Designing a minibinder against an N1R/p28-like protein

A tryptophan on one of the target's helices is the landmark of this site, with tyrosines, leucines and charged side chains around it. The target is an N1R/p28-like protein from Betaentomopoxvirus, possibly a single domain of it, and the binder is a helical miniprotein of 82 residues.

Target sequence: MHYIILSSIECIPINESYWYYIIDDNIKFIIDKNNGFINATHLCKIYKKNIKCWFKKYIKINDCKDYYYKNNKIHANNLIYGIYIHKWLLLDLISWISVDLDKLYYMIQNDYYYD

Starting binder: SLEEDIARLVRIYRRWSPGFSAEDRFRLVPLMDAVERQLRSRTPEAGRRVLEALDAAARRGGKALRAFLRSPEMQEILEAAR

The predicted pose of the binder on its target:
Amino acid sequence: MHYIILSSIECIPINESYWYYIIDDNIKFIIDKNNGFINATHLCKIYKKNIKCWFKKYIKINDCKDYYYKNNKIHANNLIYGIYIHKWLLLDLISWISVDLDKLYYMIQNDYYYD
Amino acid sequence: SLEEDIARLVRIYRRWSPGFSAEDRFRLVPLMDAVERQLRSRTPEAGRRVLEALDAAARRGGKALRAFLRSPEMQEILEAAR
């Protein structure tokens, strides 16, 4: 799993807590740097998927509340709005989106998102 | 190595989770998180034992894996991870 090291990785801080990444001028995602959670709403928009279709099946499960949060901060930066999910939930989202996002997951799983 | 152990955990999740119900797939999330946290700790030996047992159950198939996930050993690990 060292293939990600050979990739072009760009990092653009949105602010001190939220960072925008681009892998190989292709895979684009936003991370909450404090906990490693990924903006699933933004990711779904890029791949033209309705996150509500995916997320609906998980809201009813009692054990998932610690594995996502909603960022509802208004007015500052609409890039950071949305549902942020833990890397193990991200693995399920990636499978559902059905696009090869293994490089994204590899970065997140190994805490390689910056620094 | 830690990277190899995590890769094994990821492969088990990816191989078997699509065949589970949504609820059963989601039972895997806190388990995977708990095992990973153990593997990253200062004393990862308990996590490695769980990983080996999980991998062995997964090699036997989805029914065996689901049974292992409901075992007392797994429940202890989930409780300890809280």
């Amino acid at each position: 799993m060292h293939y990600i090291i050979l990739s072009s990785i760009e990092c653009i801080p949105i602010n001190e807590s939220y960072w925008y990444y681009i892998i190989d001028d292709n895979i684009k995602f936003i991370i909450d740097k404090n906990n490693g959670f990924i903006n699933a709403t933004h990711l779904c928009k890029i791949y033209k998927k309705n996150i509500k279709c995916w997320f609906k099946k998980y809201i009813k499960i009692n054990d998932c509340k610690d594995y996502y949060y909603k960022n509802n901060k208004i007015h500052a930066n609409n890039l950071i709005y949305g549902i942020y999910i833990h890397k193990w939930l991200l693995l399920d989202l990636i499978s559902w989106i059905s696009v090869d996002l293994d490089k994204l997951y590899y970065m997140i799983q190994n805490d390689y998102y910056y620094d | 190595s830690l990277e190899e152990d995590i890769a094994r955990l990821v492969r088990i999740y990816r191989r078997w989770s699509p065949g589970f119900s949504a609820e059963d797939r989601f039972r895997l999330v806190p388990l995977m998180d708990a095992v990973e946290r153990q593997l990253r700790s200062r004393t990862p030996e308990a996590g490695r034992r769980v990983l080996e047992a999980l991998d062995a159950a997964a090699r036997r198939g989805g029914k065996a894996l689901r049974a292992f996930l409901r075992s007392p050993e797994m429940q202890e690990i989930l409780e300890a991870a809280r």

Nothing here is measured; all structures and binding effects are computational predictions. The binder starts with its first two helices lying against that tryptophan, Trp88. Each candidate adds one mutation to the working design, meaning the best binder so far, and is compared with it.

1. The p.Arg25Asn mutation replaces a helix 2 arginine that forms a salt bridge with the target's Asp92 and sits near its like-charged Lys57. The predicted effect is negative. Asn25 only grazes the target's Tyr58 and Asp92, so losing the bridge probably costs more than relieving the repulsion gains.

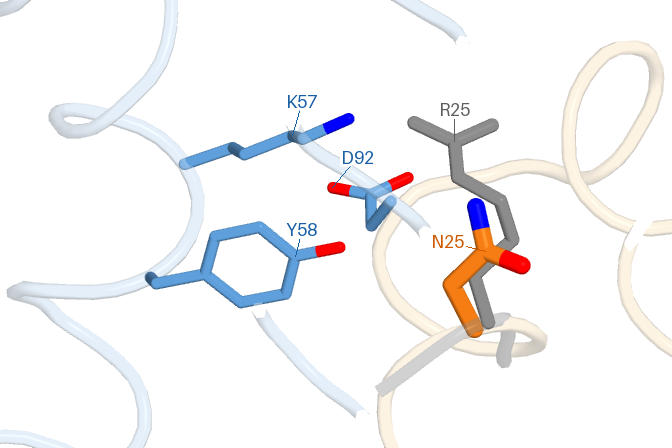
The p.Arg25Asn site, with the old side chain in gray, the new one in orange and target residues Lys57, Tyr58 and Asp92 in blue. In every panel, a dashed line is a polar contact in that particular model; only those that persist from model to model count as bonds in the text.

2. Binder Asp33, also on helix 2, rests against the target's Tyr67 and hydrogen-bonds to it. With p.Asp33Asn, the candidate ranks worse in the prediction. Asn33 touches the target's Tyr67 and His86 but lacks the hydrogen bond, perhaps because a neutral amide is a weaker acceptor than a carboxylate.

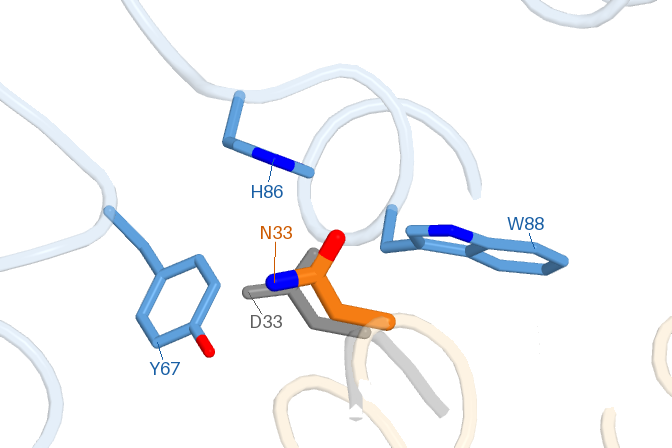
Position 33 in p.Asp33Asn, near target residues Tyr67, His86 and Trp88.

3. In p.Glu36Asp, the residue replaced is a helix 2 glutamate that pairs with the target's Lys87 and hydrogen-bonds to its Trp88. The mutation is predicted to be tolerated, but without a gain it is not adopted. Asp36 keeps both interactions and also lies against Trp88, suggesting that a shorter acid can do the same job.

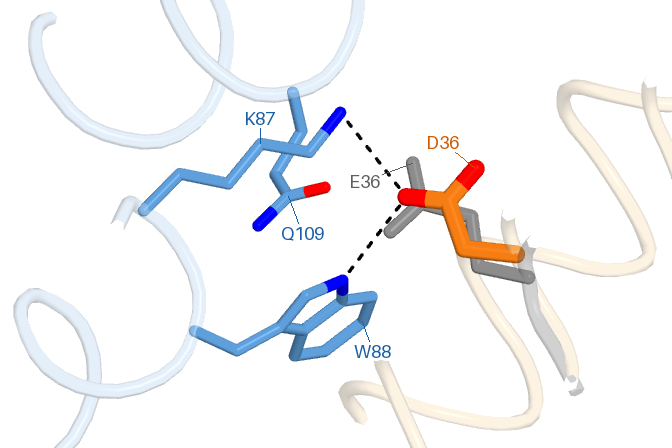
The p.Glu36Asp mutation beside the target's Lys87, Trp88 and Gln109.

4. On helix 1, p.Tyr13Asn replaces a ring that leans on the target's Trp88 and Leu91. Predicted affinity is much lower. Asn13 reaches only Leu91, and binder Ile6 loses touch with the target's Gln109. A small polar side chain probably leaves this hydrophobic surface poorly covered.

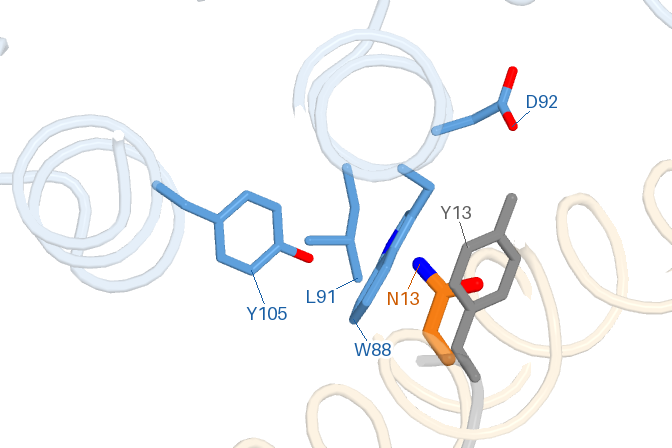
Target residues Trp88, Leu91, Asp92 and Tyr105 around p.Tyr13Asn.

5. The same tyrosine, lying against the target's Trp88 and Leu91, loses its hydroxyl in p.Tyr13Phe. This candidate comes out ahead in the prediction and becomes the working design. Phe13 keeps both contacts, while binder Val10 gains the target's Leu91, Glu23 meets its Ile61 and Arg60 pairs with its Asp63. The ring seems to be the useful part, and the hydroxyl may have carried a cost for burial without a bonding partner.

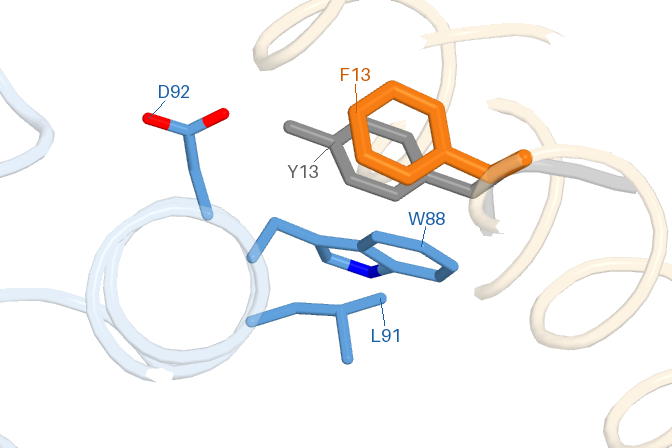
The p.Tyr13Phe mutation with the target's Trp88, Leu91 and Asp92.

6. Binder Ala22, on helix 2, touches the target's Lys57, and p.Ala22Glu puts an acid there. Predicted affinity is about the same, so alanine stays. Glu22 settles against the target's Tyr58 and forms no salt bridge with Lys57. An opposite charge nearby does not guarantee an ion pair.

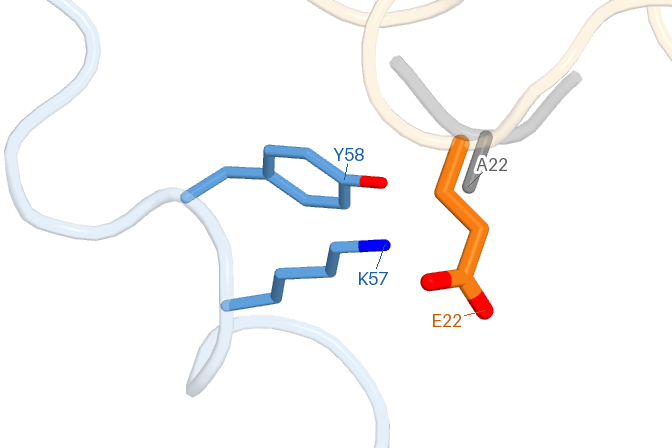
Position 22 in p.Ala22Glu, alongside target residues Lys57 and Tyr58.

7. In the working design, Glu36 pairs with the target's Lys87 and hydrogen-bonds to its Trp88 and Gln109. The p.Glu36Gln mutation is predicted to be severely damaging. Gln36 retains the hydrogen bonds but loses the salt bridge. Since aspartate is tolerated, negative charge appears to matter more than length, possibly also because it offsets the repulsion between binder Arg40 and target Lys87.

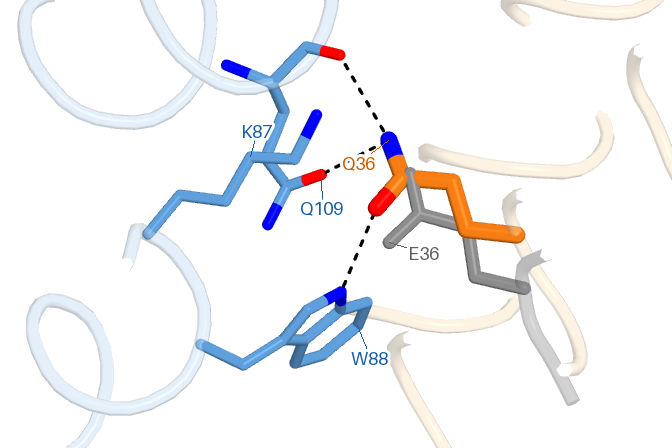
The target's Lys87, Trp88 and Gln109 around p.Glu36Gln.

8. The p.Pro30Val mutation replaces a proline within helix 2 that contacts the target's Asp63 and Tyr67. It is predicted to be advantageous and joins Phe13 in the working design. Val30 touches only Tyr67, and binder Arg60 loses its bridge to Asp63. However, binder Glu3 now hydrogen-bonds to the target's Tyr106, Phe13 reaches its Asp92 and Phe26 reaches its Asp63. Valine restores the backbone NH that proline lacks, which may let the helix seat more comfortably.

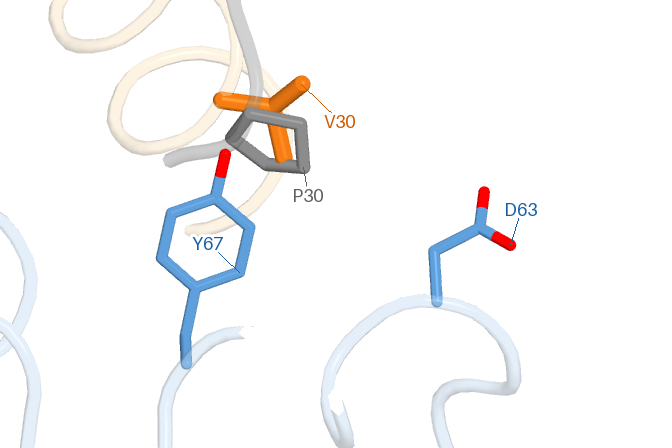
The p.Pro30Val mutation next to target residues Asp63 and Tyr67.

9. Binder Phe26 spreads from helix 2 over the target's Tyr58, Ile61, Asp63, Cys64 and Tyr67. After p.Phe26Leu, the predicted ranking is essentially unchanged, and phenylalanine is retained. Leu26 keeps all of these except Tyr67, so the patch seems to accept hydrophobic bulk without requiring a ring.

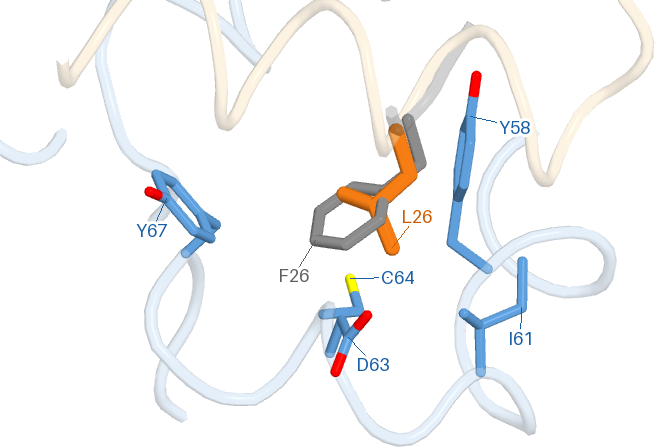
Target residues Tyr58, Ile61, Asp63, Cys64 and Tyr67 around p.Phe26Leu.

10. With p.Val10Asp, an acid replaces the helix 1 valine nestled among the target's Trp88, Leu91 and Tyr105. The predicted effect is strongly negative. Asp10 holds on to Tyr105 alone, and binder Phe13 loses Trp88 as well. Placing a charge among nonpolar groups is costly, and it probably unsettles the neighboring packing.

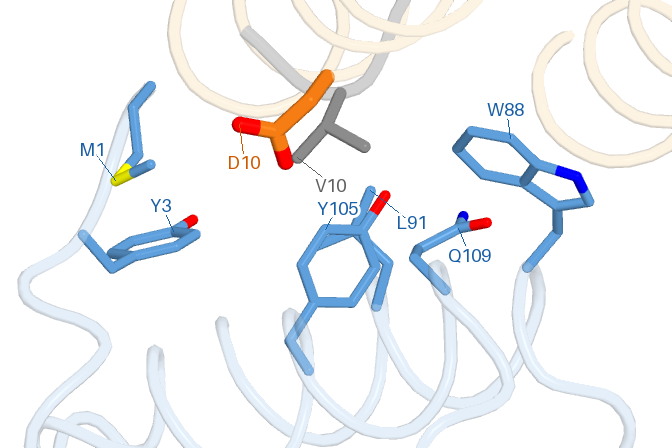
Position 10 in p.Val10Asp, with target residues including Trp88, Leu91 and Tyr105.

11. Binder Phe13 now touches the target's Trp88, Leu91 and Asp92, and p.Phe13Arg swaps it for a long, basic side chain. Predicted affinity is lower. Arg13 stays against Leu91 and forms a salt bridge with Asp92, but gives up Trp88. As with asparagine, losing the ring's contact with the tryptophan is the likely problem, and the new ion pair does not appear to repay it.

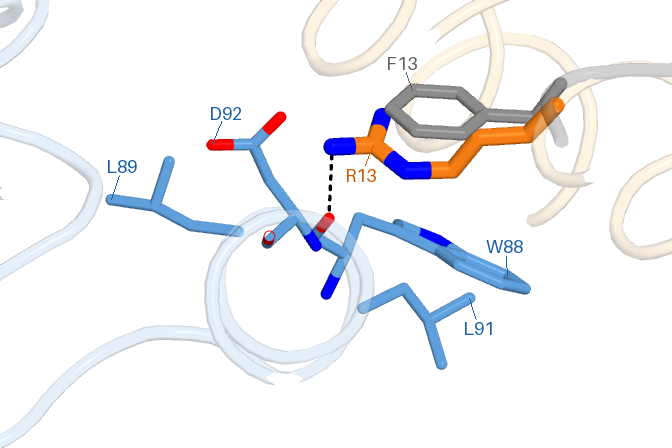
The p.Phe13Arg mutation near the target's Trp88, Leu89, Leu91 and Asp92.

12. The p.Val10Leu mutation enlarges the side chain that sits among the target's Trp88, Leu91 and Tyr105. The candidate falls far behind in the prediction. Leu10 keeps those contacts and adds the target's Gln109, yet binder Phe13 loses Trp88, and the hydrogen bonds from binder Glu3 to target Tyr106 and binder Glu36 to target Gln109 disappear. The extra bulk may prop the helix away. Together with the aspartate result, this suggests a spot that needs something both nonpolar and compact.

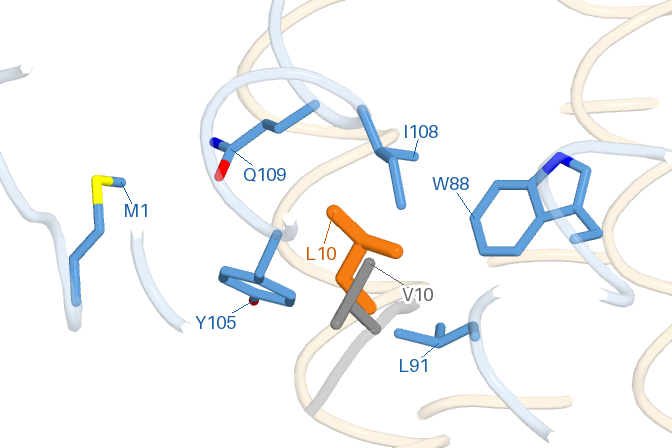
The p.Val10Leu mutation among target residues including Trp88, Leu91, Tyr105 and Gln109.

13. Binder Glu4, near the start of helix 1, has no lasting contact with the target. The predicted effect of p.Glu4Val is neutral, and the mutation is not kept. Val4 finds no steady partner either, as expected for a position outside the interface.

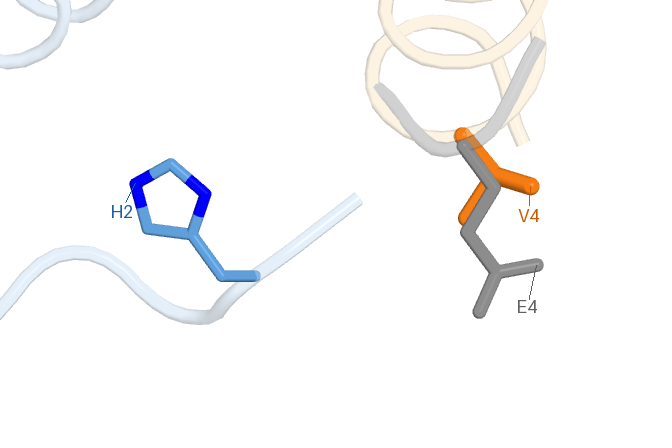
Position 4 in p.Glu4Val, shown with the target's His2.

14. In p.Arg25Lys, lysine replaces the arginine that pairs with the target's Asp92 close to its Lys57. This is predicted to be tolerated, with no advantage, so arginine remains. Lys25 reproduces both the salt bridge and the like-charge approach. A positive charge with enough reach seems to be sufficient.

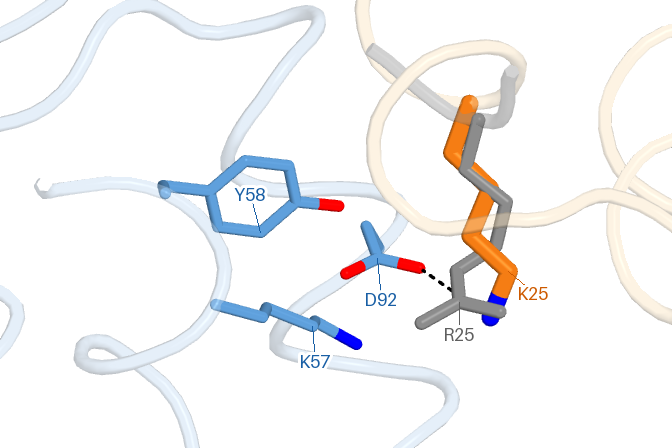
The p.Arg25Lys mutation with target residues Lys57, Tyr58 and Asp92.

15. The p.Ile6Ala mutation trims a helix 1 side chain that rests on the target's Gln109. In the prediction, it ranks worse. Ala6 still touches Gln109, so the contacts alone do not explain the drop, though a methyl group would bury less surface than isoleucine does.

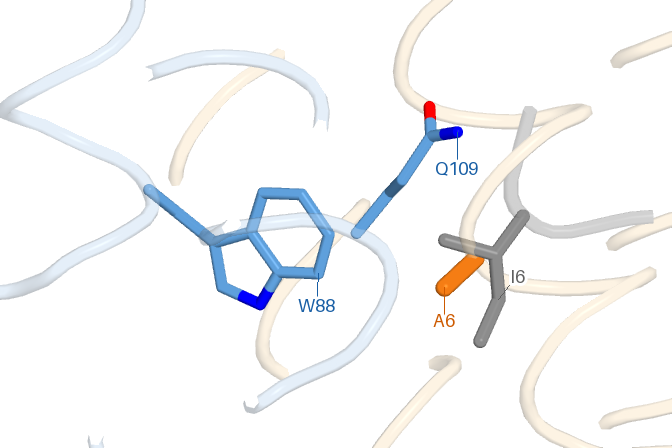
The target's Trp88 and Gln109 beside p.Ile6Ala.

16. Binder Val29, on helix 2, fits against the target's Tyr67, Trp88 and Leu89. With p.Val29Gln, predicted affinity is far lower. Gln29 keeps Trp88 and Leu89 but loses Tyr67, while binder Val10 and Phe13 both come off Trp88. A longer, polar side chain here probably disturbs how both helices close around the tryptophan.

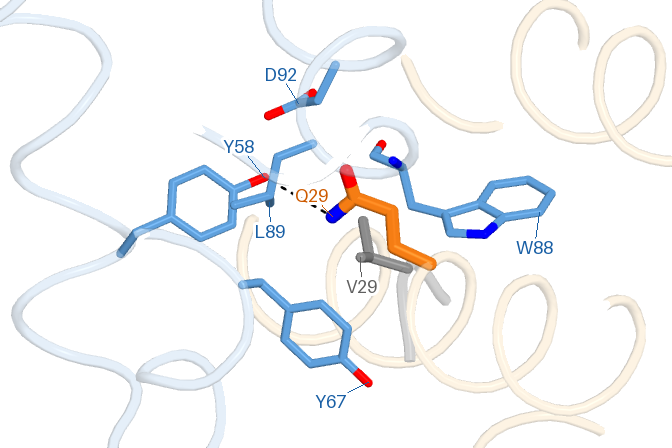
Position 29 in p.Val29Gln, with target residues including Tyr67, Trp88 and Leu89.

17. The p.Arg25Tyr mutation puts an aromatic ring in place of the binder's charged partner for target Asp92, near target Lys57. It is predicted to be very damaging. Tyr25 lies against the target's Tyr58 and Asp92 with no salt bridge, and binder Glu3 loses its bond to target Tyr106. Both neutral replacements at this position fare worse while lysine holds level, which points to charge as the requirement.

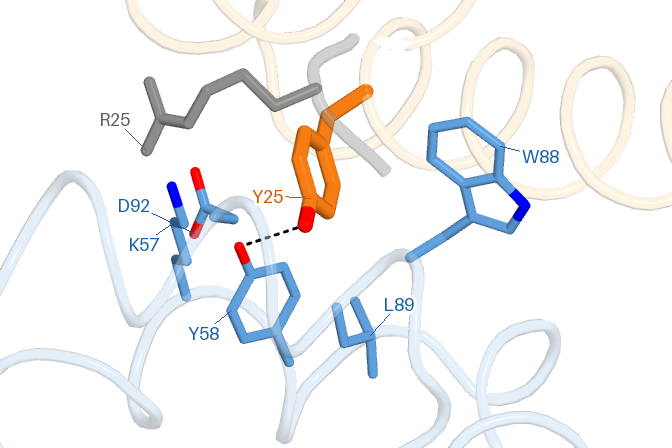
The p.Arg25Tyr mutation among target residues including Lys57, Tyr58 and Asp92.

18. In p.Glu4His, histidine replaces the binder glutamate that has no steady partner on the target. The candidate comes out level in the prediction and is not adopted. Like valine, histidine stays unengaged, suggesting that this position has little influence on binding.

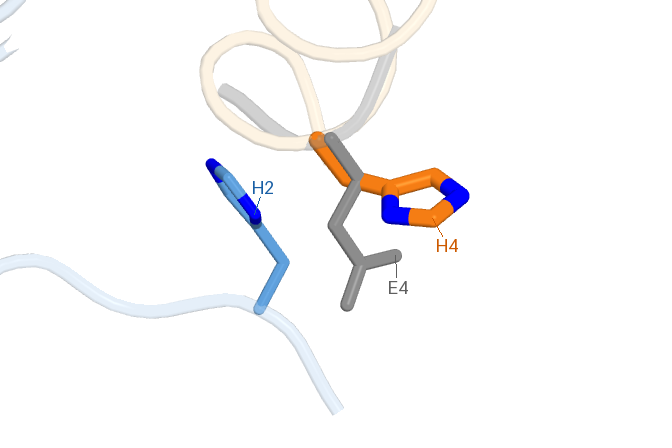
The p.Glu4His mutation and the target's His2.

19. Binder Arg40, on helix 2, hydrogen-bonds to the backbone of the target's Gln109 while sitting near its like-charged Lys87. For p.Arg40Tyr, the predicted effect is negative. Tyr40 makes no lasting target contact, and binder Phe13 slips off Trp88. Arginine's backbone hydrogen bond seems to be worth more than the repulsion it brings.

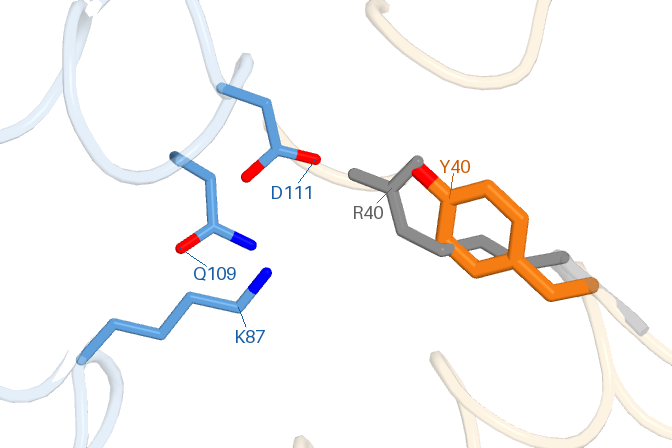
Target residues Lys87, Gln109 and Asp111 around p.Arg40Tyr.

The best design overall is the one from candidate 8, carrying p.Tyr13Phe and p.Pro30Val. It ranks far better than the starting binder in the prediction, and its interface is modelled with confidence.

Final binder: SLEEDIARLVRIFRRWSPGFSAEDRFRLVVLMDAVERQLRSRTPEAGRRVLEALDAAARRGGKALRAFLRSPEMQEILEAAR

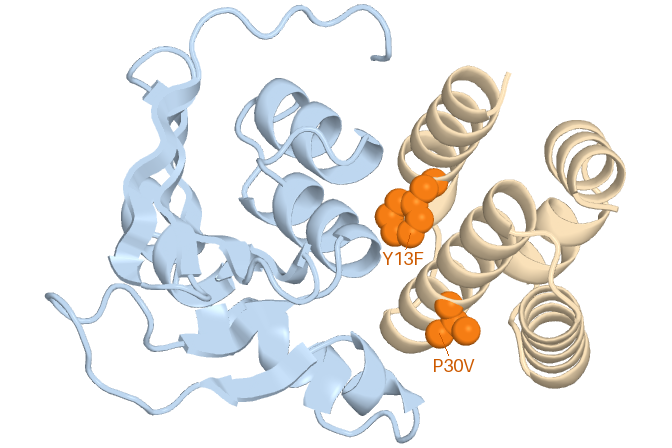
The final complex, with the target in pale blue, the binder in pale orange and the side chains that differ from the start as orange spheres.

The predictions favor, above all, a close nonpolar fit around the target's Trp88. That means compact valines at binder positions 10 and 29 and an aromatic ring at 13, preferably phenylalanine. Binder Leu9 and Met32 also line the tryptophan, although neither is varied here. Further out, isoleucine is favored over alanine at binder position 6, valine over proline at 30, and either phenylalanine or leucine suits 26.

Around that core, the predictions favor an acid at binder position 36 for the target's Lys87 and arginine or lysine at 25 for its Asp92. They also favor keeping binder Asp33 for target Tyr67 and binder Arg40 for the backbone of target Gln109. Binder positions 4 and 22 accept the substitutions tried, without benefit.

The changes to avoid, going by these predictions, are polar or charged side chains at binder positions 10, 13 and 29, extra bulk at 10, and neutral replacements at 25, 33, 36 or 40. A new contact is unlikely to help if it pulls the binder's core residues off Trp88.